A phenylalanine on a loop, with leucine and isoleucine close by, marks this site on the Holliday junction resolvase of Rudiviridae. From there the surface continues across a set of strands to a helix bearing charged residues. The design is a helical minibinder of 71 residues. All structures and changes in binding described here come from computation, and none has been measured.

Target: MKNFRASGKYYEYKALDFLKQNGFFALRIPVSGTGKQPLPDIIAVRENTIYPIEVKSTSKNRIVIDDFQINKLFEFCKILSFCNCKPAILVFFKKYKNVILQEVYRNERTEIYFKK

Starting design: DRRDRRLARKIFTSVLDEYDRLAREVGDRASVRRLRRLRRALDNPMTIEKLREIVRALEEIDRAIARARRR

Predicted structure:
């Protein structure tokens, strides 16, 4: 069924809407075949800070983001060392109709909870 | 520093190339013209102000491509 493939792109567009409502200018990065540089799902800017953002969704009340995905965001910020850059994860908790944008301060495996 | 700025330009050039392919795929000639102008802006030193401008413009282009695809 084609519905499973549409859901990933759907949450990326929902993420753009959420970010715009919260004062960001945000750009979705289409899947790239370059292979040379890690690219986040979204690049967002608010004030004088750039945020590389990975978008996740889950039907559970928690999600784990592995260290390789977190490292991708930190490597992106190293390249943009001439500006303030903050890695972040945007999680849609589907069953709870809730979304959390969480900055990541350490380059390691990260767990994000929705607390009801 | 020079290495980081060169890599940053390379990243944004790659992003512009992806949007160029998408805009051409859906026949959005206005977005193709706008992307050409944005690519020229990358010839100048990258600043946070330039990045904000580029991100804003690409957000508008992404929405324009999405509208064109639905037609």
């Amino acid at each position: 069924m084609k519905n499973f493939r549409a859901s990933g792109k759907y949450y990326e567009y929902k993420a753009l809407d959420f970010l715009k409502q919260n004062g960001f200018f945000a750009l979705r990065i289409p899947v790239s075949g370059t292979g040379k540089q890690p690219l986040p799902d979204i690049i967002a800017v608010r004030e004088n800070t750039i945020y590389p953002i990975e978008v996740k969704s889950t039907s559970k009340n928690r999600i784990v983001i592995d260290d390789f995905q977190i490292n991708k965001l930190f490597e992106f910020c190293k390249i943009l060392s001439f500006c303030n850059c903050k890695p972040a994860i945007l999680v849609f908790f589907k069953k709870y109709k809730n979304v959390i944008l969480q900055e990541v301060y350490r380059n390691e495996r990260t767990e994000i909870y929705f607390k009801k | 520093d020079r290495r980081d700025r060169r890599l940053a330009r390379k990243i944004f050039t790659s992003v512009l190339d992806e949007y160029d392919r998408l805009a051409r795929e859906v026949g959005d000639r206005a977005s193709v013209r706008r992307l050409r102008r944005l690519r020229r802006a990358l010839d100048n030193p990258m600043t946070i102000e330039k990045l904000r401008e580029i991100v804003r413009a690409l957000e508008e282009i992404d929405r324009a491509i999405a509208r064109a695809r639905r037609r």

Helices 1 and 3 of the binder form most of the interface. Every mutation is in the binder, and each mutant is made from and compared with the running best, initially the starting design.

## Mutant 1

Q: What does L58V, in helix 3, do?

A: Predicted affinity increases, and L58V is carried forward. Valine touches the target's L27, as leucine did. The binder's V55 now reaches L27 too, while Y19 leaves it, and I11 meets the target's L39. The smaller side chain may let its neighbours settle more closely.

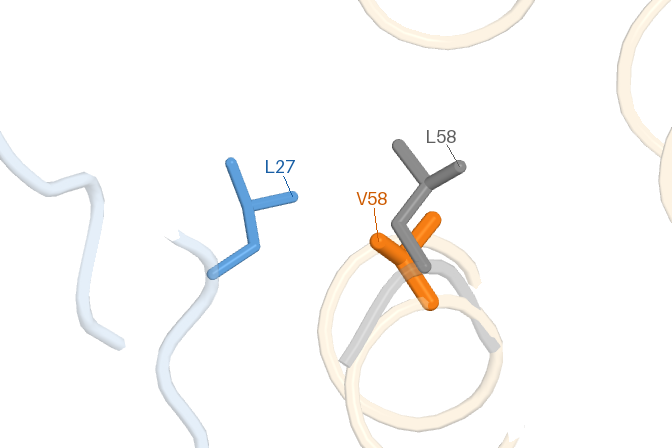
L58V beside the target's L27, with the old side chain gray, the new one orange and target residues blue. Each close-up shows one of several predicted models, with close polar atoms joined by dashes; a bond that most other predictions lack is treated as absent in the text.

## Mutant 2

Q: How does Y19H, in helix 1, fare?

A: It is a poorer predicted binder and is dropped. Tyrosine hydrogen-bonds to the backbone of the target's R28 and rests against P30. Histidine only grazes R28, probably because it is too short to do either job.

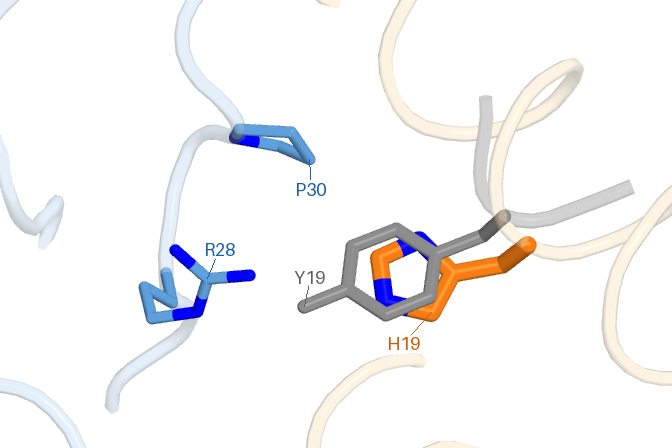
Y19H with the target's R28 and P30.

## Mutant 3

Q: What follows from R5W, I11W and Y19E in helix 1, plus R56Y in helix 3?

A: Predicted affinity decreases sharply, so none is kept. W5 and Y56 retain the old contacts with the target's F82 and F25. W11 adds contact with the target's P38 and a hydrogen bond to Q37, but E19 loses hold of R28 and P30. Mutant 2 makes the missing tyrosine a suspect, although the other mutations may contribute.

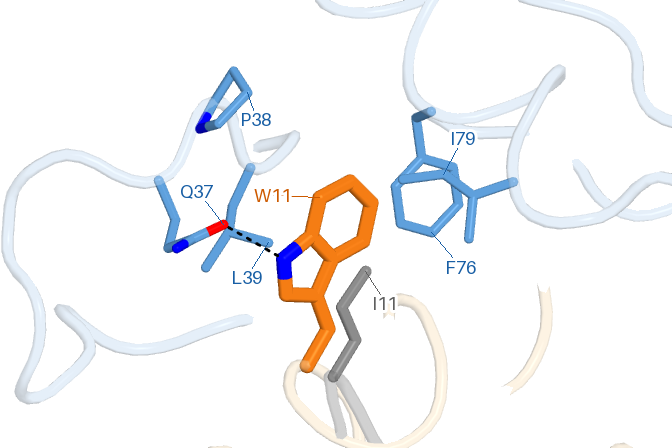
I11W among the target's Q37, P38, L39, F76 and I79.

## Mutant 4

Q: What happens with M46K, in the loop before helix 3?

A: The result is a far poorer predicted binder, and methionine stays. It lies against the target's F82, whereas lysine makes no lasting contact. Both are long and flexible, so the likely cause is a charged tip replacing a nonpolar one beside the ring.

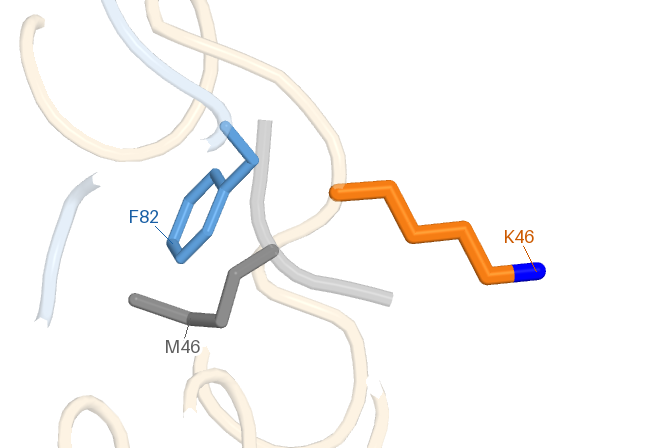
M46K near the target's F82.

## Mutant 5

Q: What is the effect of I48F, in helix 3?

A: This is a better predicted binder and becomes the running best. Isoleucine touches the target's N48, I50 and C83. Phenylalanine keeps N48 and C83, gives up I50 and reaches V45 and T49. Its greater reach plausibly covers this partly nonpolar patch better.

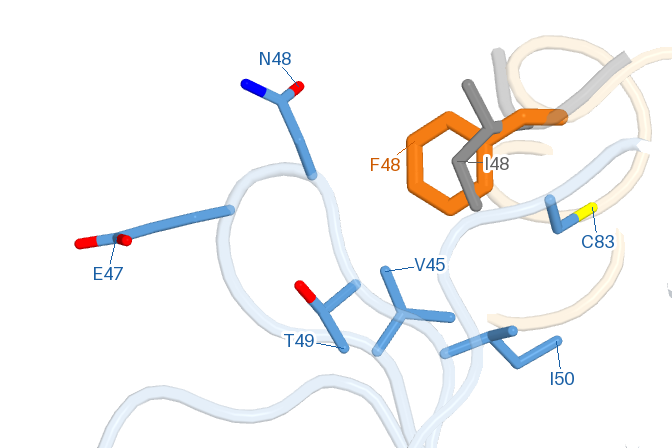
I48F with the target's V45, N48, T49, I50 and C83.

## Mutant 6

Q: How does E18Y, in helix 1, compare?

A: Predicted affinity holds about level, so glutamate remains. Either side chain leans on the target's P30, and the ring finds no further partner. A new contact between the binder's L51 and the target's L80 brings no evident benefit.

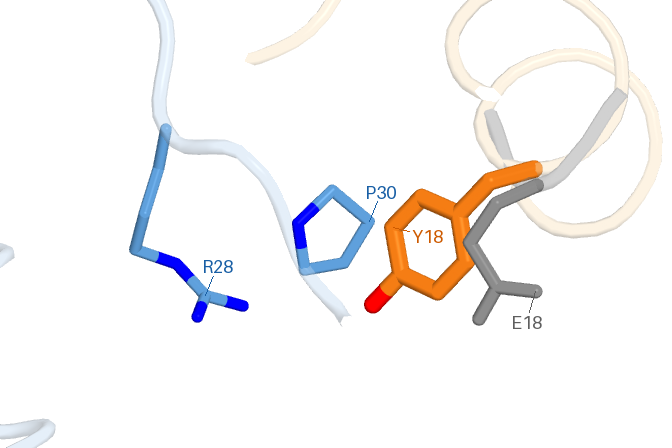
E18Y near the target's R28 and P30.

## Mutant 7

Q: What comes of D4S in helix 1, with R52K, V55I and R63E in helix 3?

A: Predicted affinity hardly moves, and the set is left behind. S4 keeps the hydrogen bond to the target's S81 and adds one to the K78 backbone. I55 extends to the target's I43, and E63 turns a like-charge encounter with K20 into a salt bridge. K52, however, loses arginine's hydrogen bond to the target's E47 backbone. Gains and losses may cancel, or each may be small.

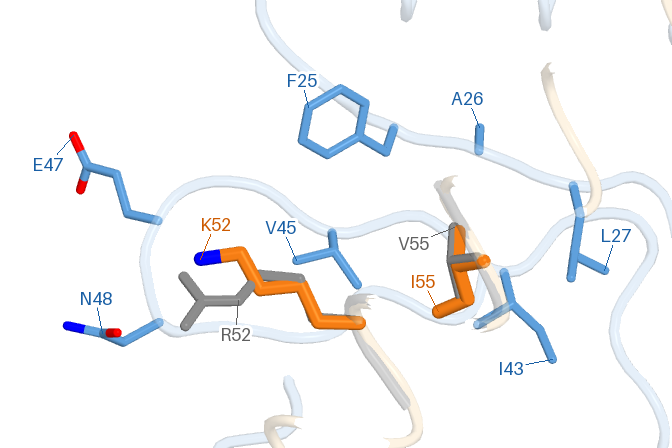
V55I and R52K with the target's F25, A26, L27, I43, V45 and E47.

## Mutant 8

Q: What about E18H, in helix 1?

A: It is about as good a predicted binder as the running best, which stands. Histidine takes over the contact with the target's P30, while the binder's Y19 slips off that proline. Glutamate, tyrosine and histidine all fare alike, suggesting that position 18 is undemanding.

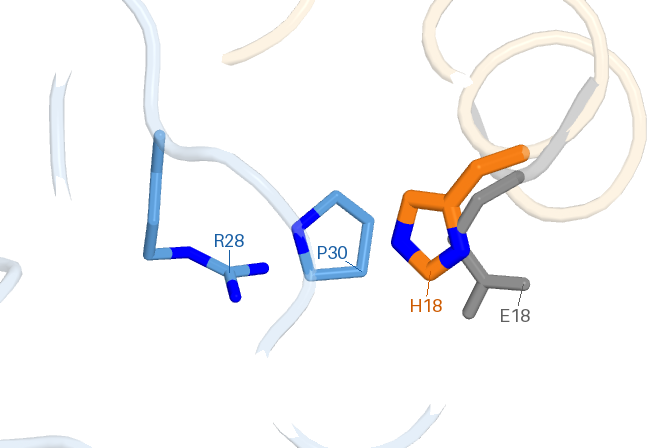
E18H beside the target's R28 and P30.

## Mutant 9

Q: What does R5K, in helix 1, do?

A: Predicted affinity is essentially unchanged, and arginine stays. Both residues lie against the target's F82, presumably through the hydrocarbon stretch they share. The binder's V15 also picks up the target's I29, to no clear effect.

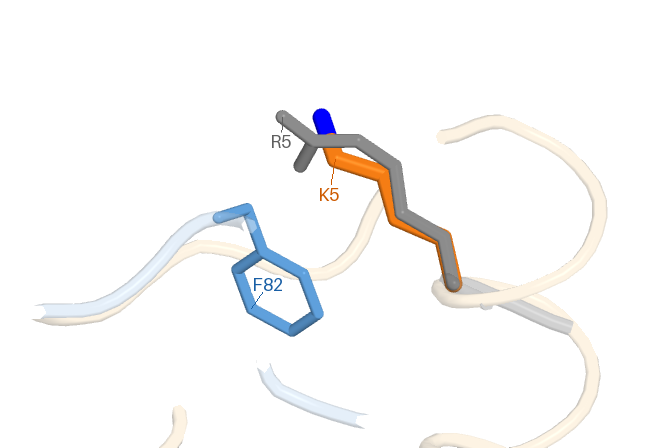
R5K next to the target's F82.

## Mutant 10

Q: How does F48M, in helix 3, fare?

A: The two are comparable predicted binders, so F48 is retained. Methionine keeps the target's N48, T49 and C83 and trades V45 for I50. Position 48 therefore seems to need a long nonpolar side chain, not necessarily a ring.

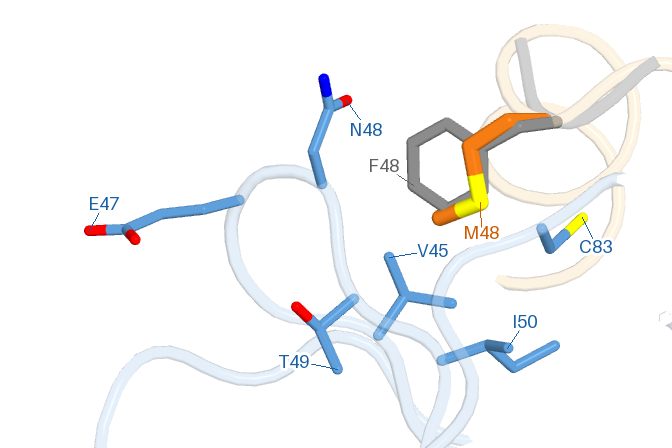
F48M among the target's V45, N48, T49, I50 and C83.

## Mutant 11

Q: What is the effect of A66Q, late in helix 3?

A: Predicted affinity increases, and Q66 joins the running best. Alanine has no persistent partner, but glutamine lies against the target's Y13 and hydrogen-bonds to it. This extension of the interface apparently outweighs the binder's I11 losing touch with the target's F76.

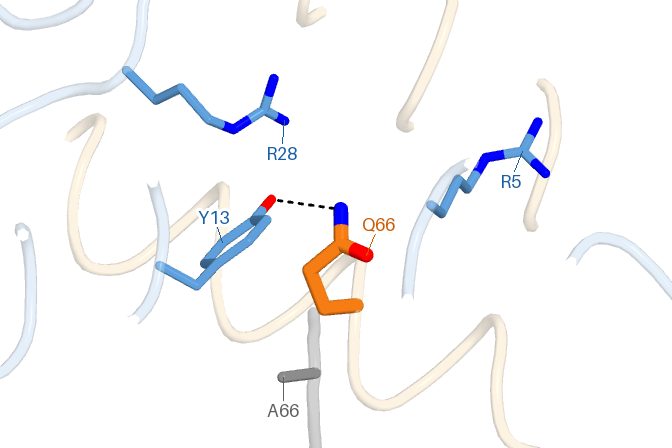
A66Q with the target's R5, Y13 and R28.

## Mutant 12

Q: What follows from D1Y at the N-terminus, L7W in helix 1, and R52Y and Q66K in helix 3?

A: Together they make a poorer predicted binder and are discarded. Position 1 stays clear of the target. Where leucine sits against the target's I79, W7 merely brushes it and Q37. Y52 adds the target's F25 to its V45 contact, while K66 still touches Y13 but lacks the hydrogen bond. The losses at 7 and 66 are plausible causes, though neither is isolated.

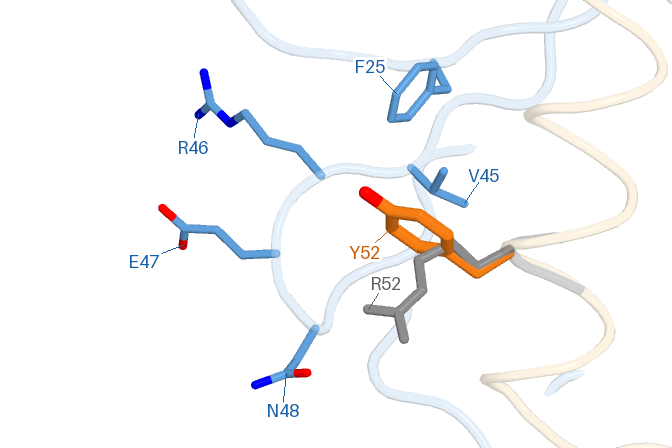
R52Y near the target's F25, V45, R46, E47 and N48.

## Mutant 13

Q: What happens with D4E, A8W, I11M and F12N, all in helix 1?

A: Predicted affinity decreases, and the running best stands. E4 gives up the hydrogen bond to the target's S81 and lies against I79 and F82. W8 adds the target's L80, M11 exchanges I79 for I43, and N12 loses phenylalanine's contact with I43. The binder also shifts on the target, with its R5 and L51 leaving F82. The bulky tryptophan or the lost phenylalanine could be responsible, but their effects cannot be separated.

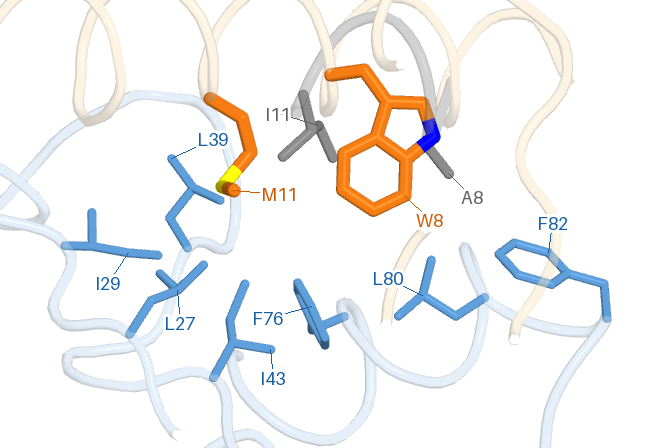
I11M and A8W with the target's L39, I43, F76, L80 and F82.

## Mutant 14

Q: What comes of D4N and K10E in helix 1, with L51V and R56V in helix 3?

A: The combination is a better predicted binder, and all four are carried forward. N4 keeps the hydrogen bond to the target's S81, adds one to the K78 backbone and touches I79. E10 just skims the target's Q37, V51 moves from L80 and F82 to I50, and V56 stays on F25. The binder's I11 regains the target's F76, and V15 meets L27 and I29. Closer seating of helix 1 may help, but no single mutation earns the credit: S4 makes the same hydrogen bonds in mutant 7 without a net gain.

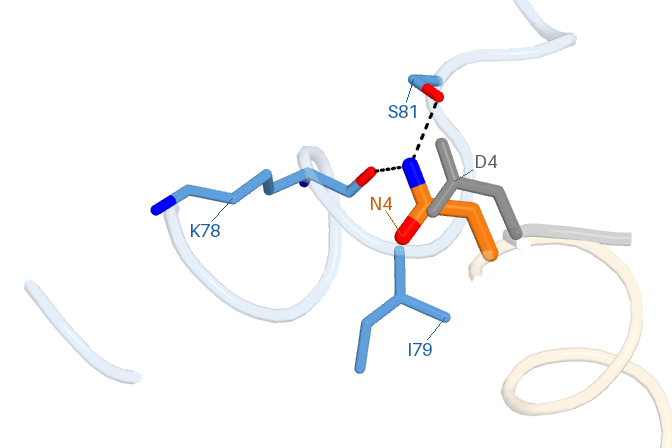
D4N with the target's K78, I79 and S81.

## Mutant 15

Q: How does E59R, in helix 3, compare?

A: Predicted affinity stays much the same, so E59 remains. Glutamate touches the target's F25 and hydrogen-bonds to the A26 backbone. Arginine instead contacts the target's L16 and forms a salt bridge with D17, apparently an even exchange.

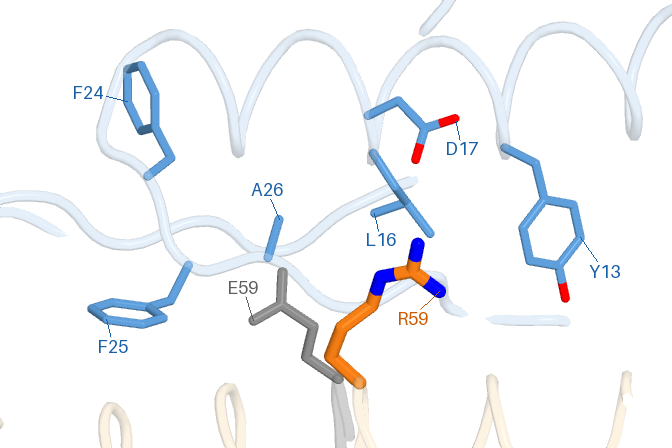
E59R with the target's L16, D17, F25 and A26.

## Mutant 16

Q: What do A8F and L22M in helix 1 do alongside F48D and V55T in helix 3?

A: Predicted affinity decreases greatly, and none is adopted. F8 adds the target's L80, and M22 rests more fully on P30. D48 keeps only the target's C83, losing V45, N48 and I50. T55 retains valine's partners but brings a hydroxyl into nonpolar surroundings. A short, charged residue at 48 is a likely liability, though it is not tested alone.

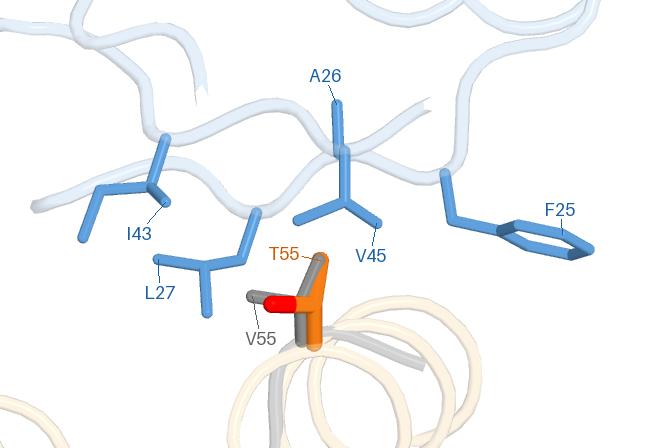
V55T with the target's F25, A26, L27, I43 and V45.

## The resulting design

The overall best is mutant 14, which carries D4N, K10E, I48F, L51V, R56V, L58V and A66Q. It is a far better predicted binder than the starting design, and its interface is modelled with confidence.

Final design: DRRNRRLAREIFTSVLDEYDRLAREVGDRASVRRLRRLRRALDNPMTFEKVREIVVAVEEIDRAIQRARRR

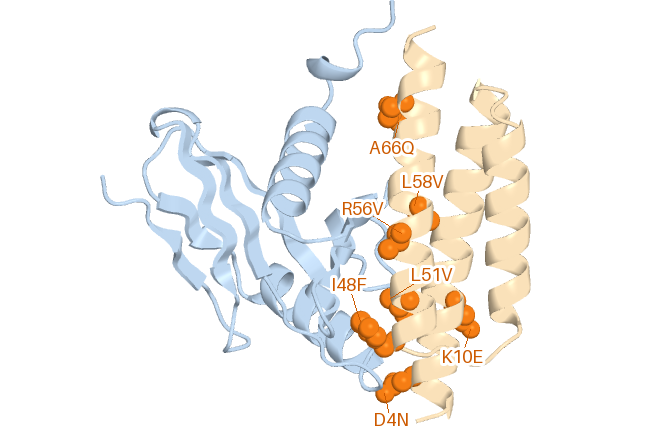
The final complex, with the target pale blue, the binder pale orange and side chains that differ from the start as orange spheres.

## What this target wants

The predictions favor a nonpolar core: the binder's M46 against the target's F82, a long hydrophobic residue such as phenylalanine or methionine at 48 by C83, and valine over leucine at 58 beside L27. The binder's L7, A8, I11, F12, V15 and V55 complete this surface, though their separate contributions are untested.

Around that core, the predictions favor side chains long enough both to lie against the target and to hydrogen-bond to it: the binder's Y19 at P30 and the R28 backbone, and Q66 at Y13. N4, E10, V51 and V56 are supported only as a group, and binder positions 5, 18 and 59 tolerate the single swaps tried.

The predictions argue most directly against lysine at 46 and histidine at 19. With less certainty, since these appear only in combinations, they also disfavor an acidic residue at 19 or 48, bulky rings at 7 or 8, and small polar residues at 12 or 55.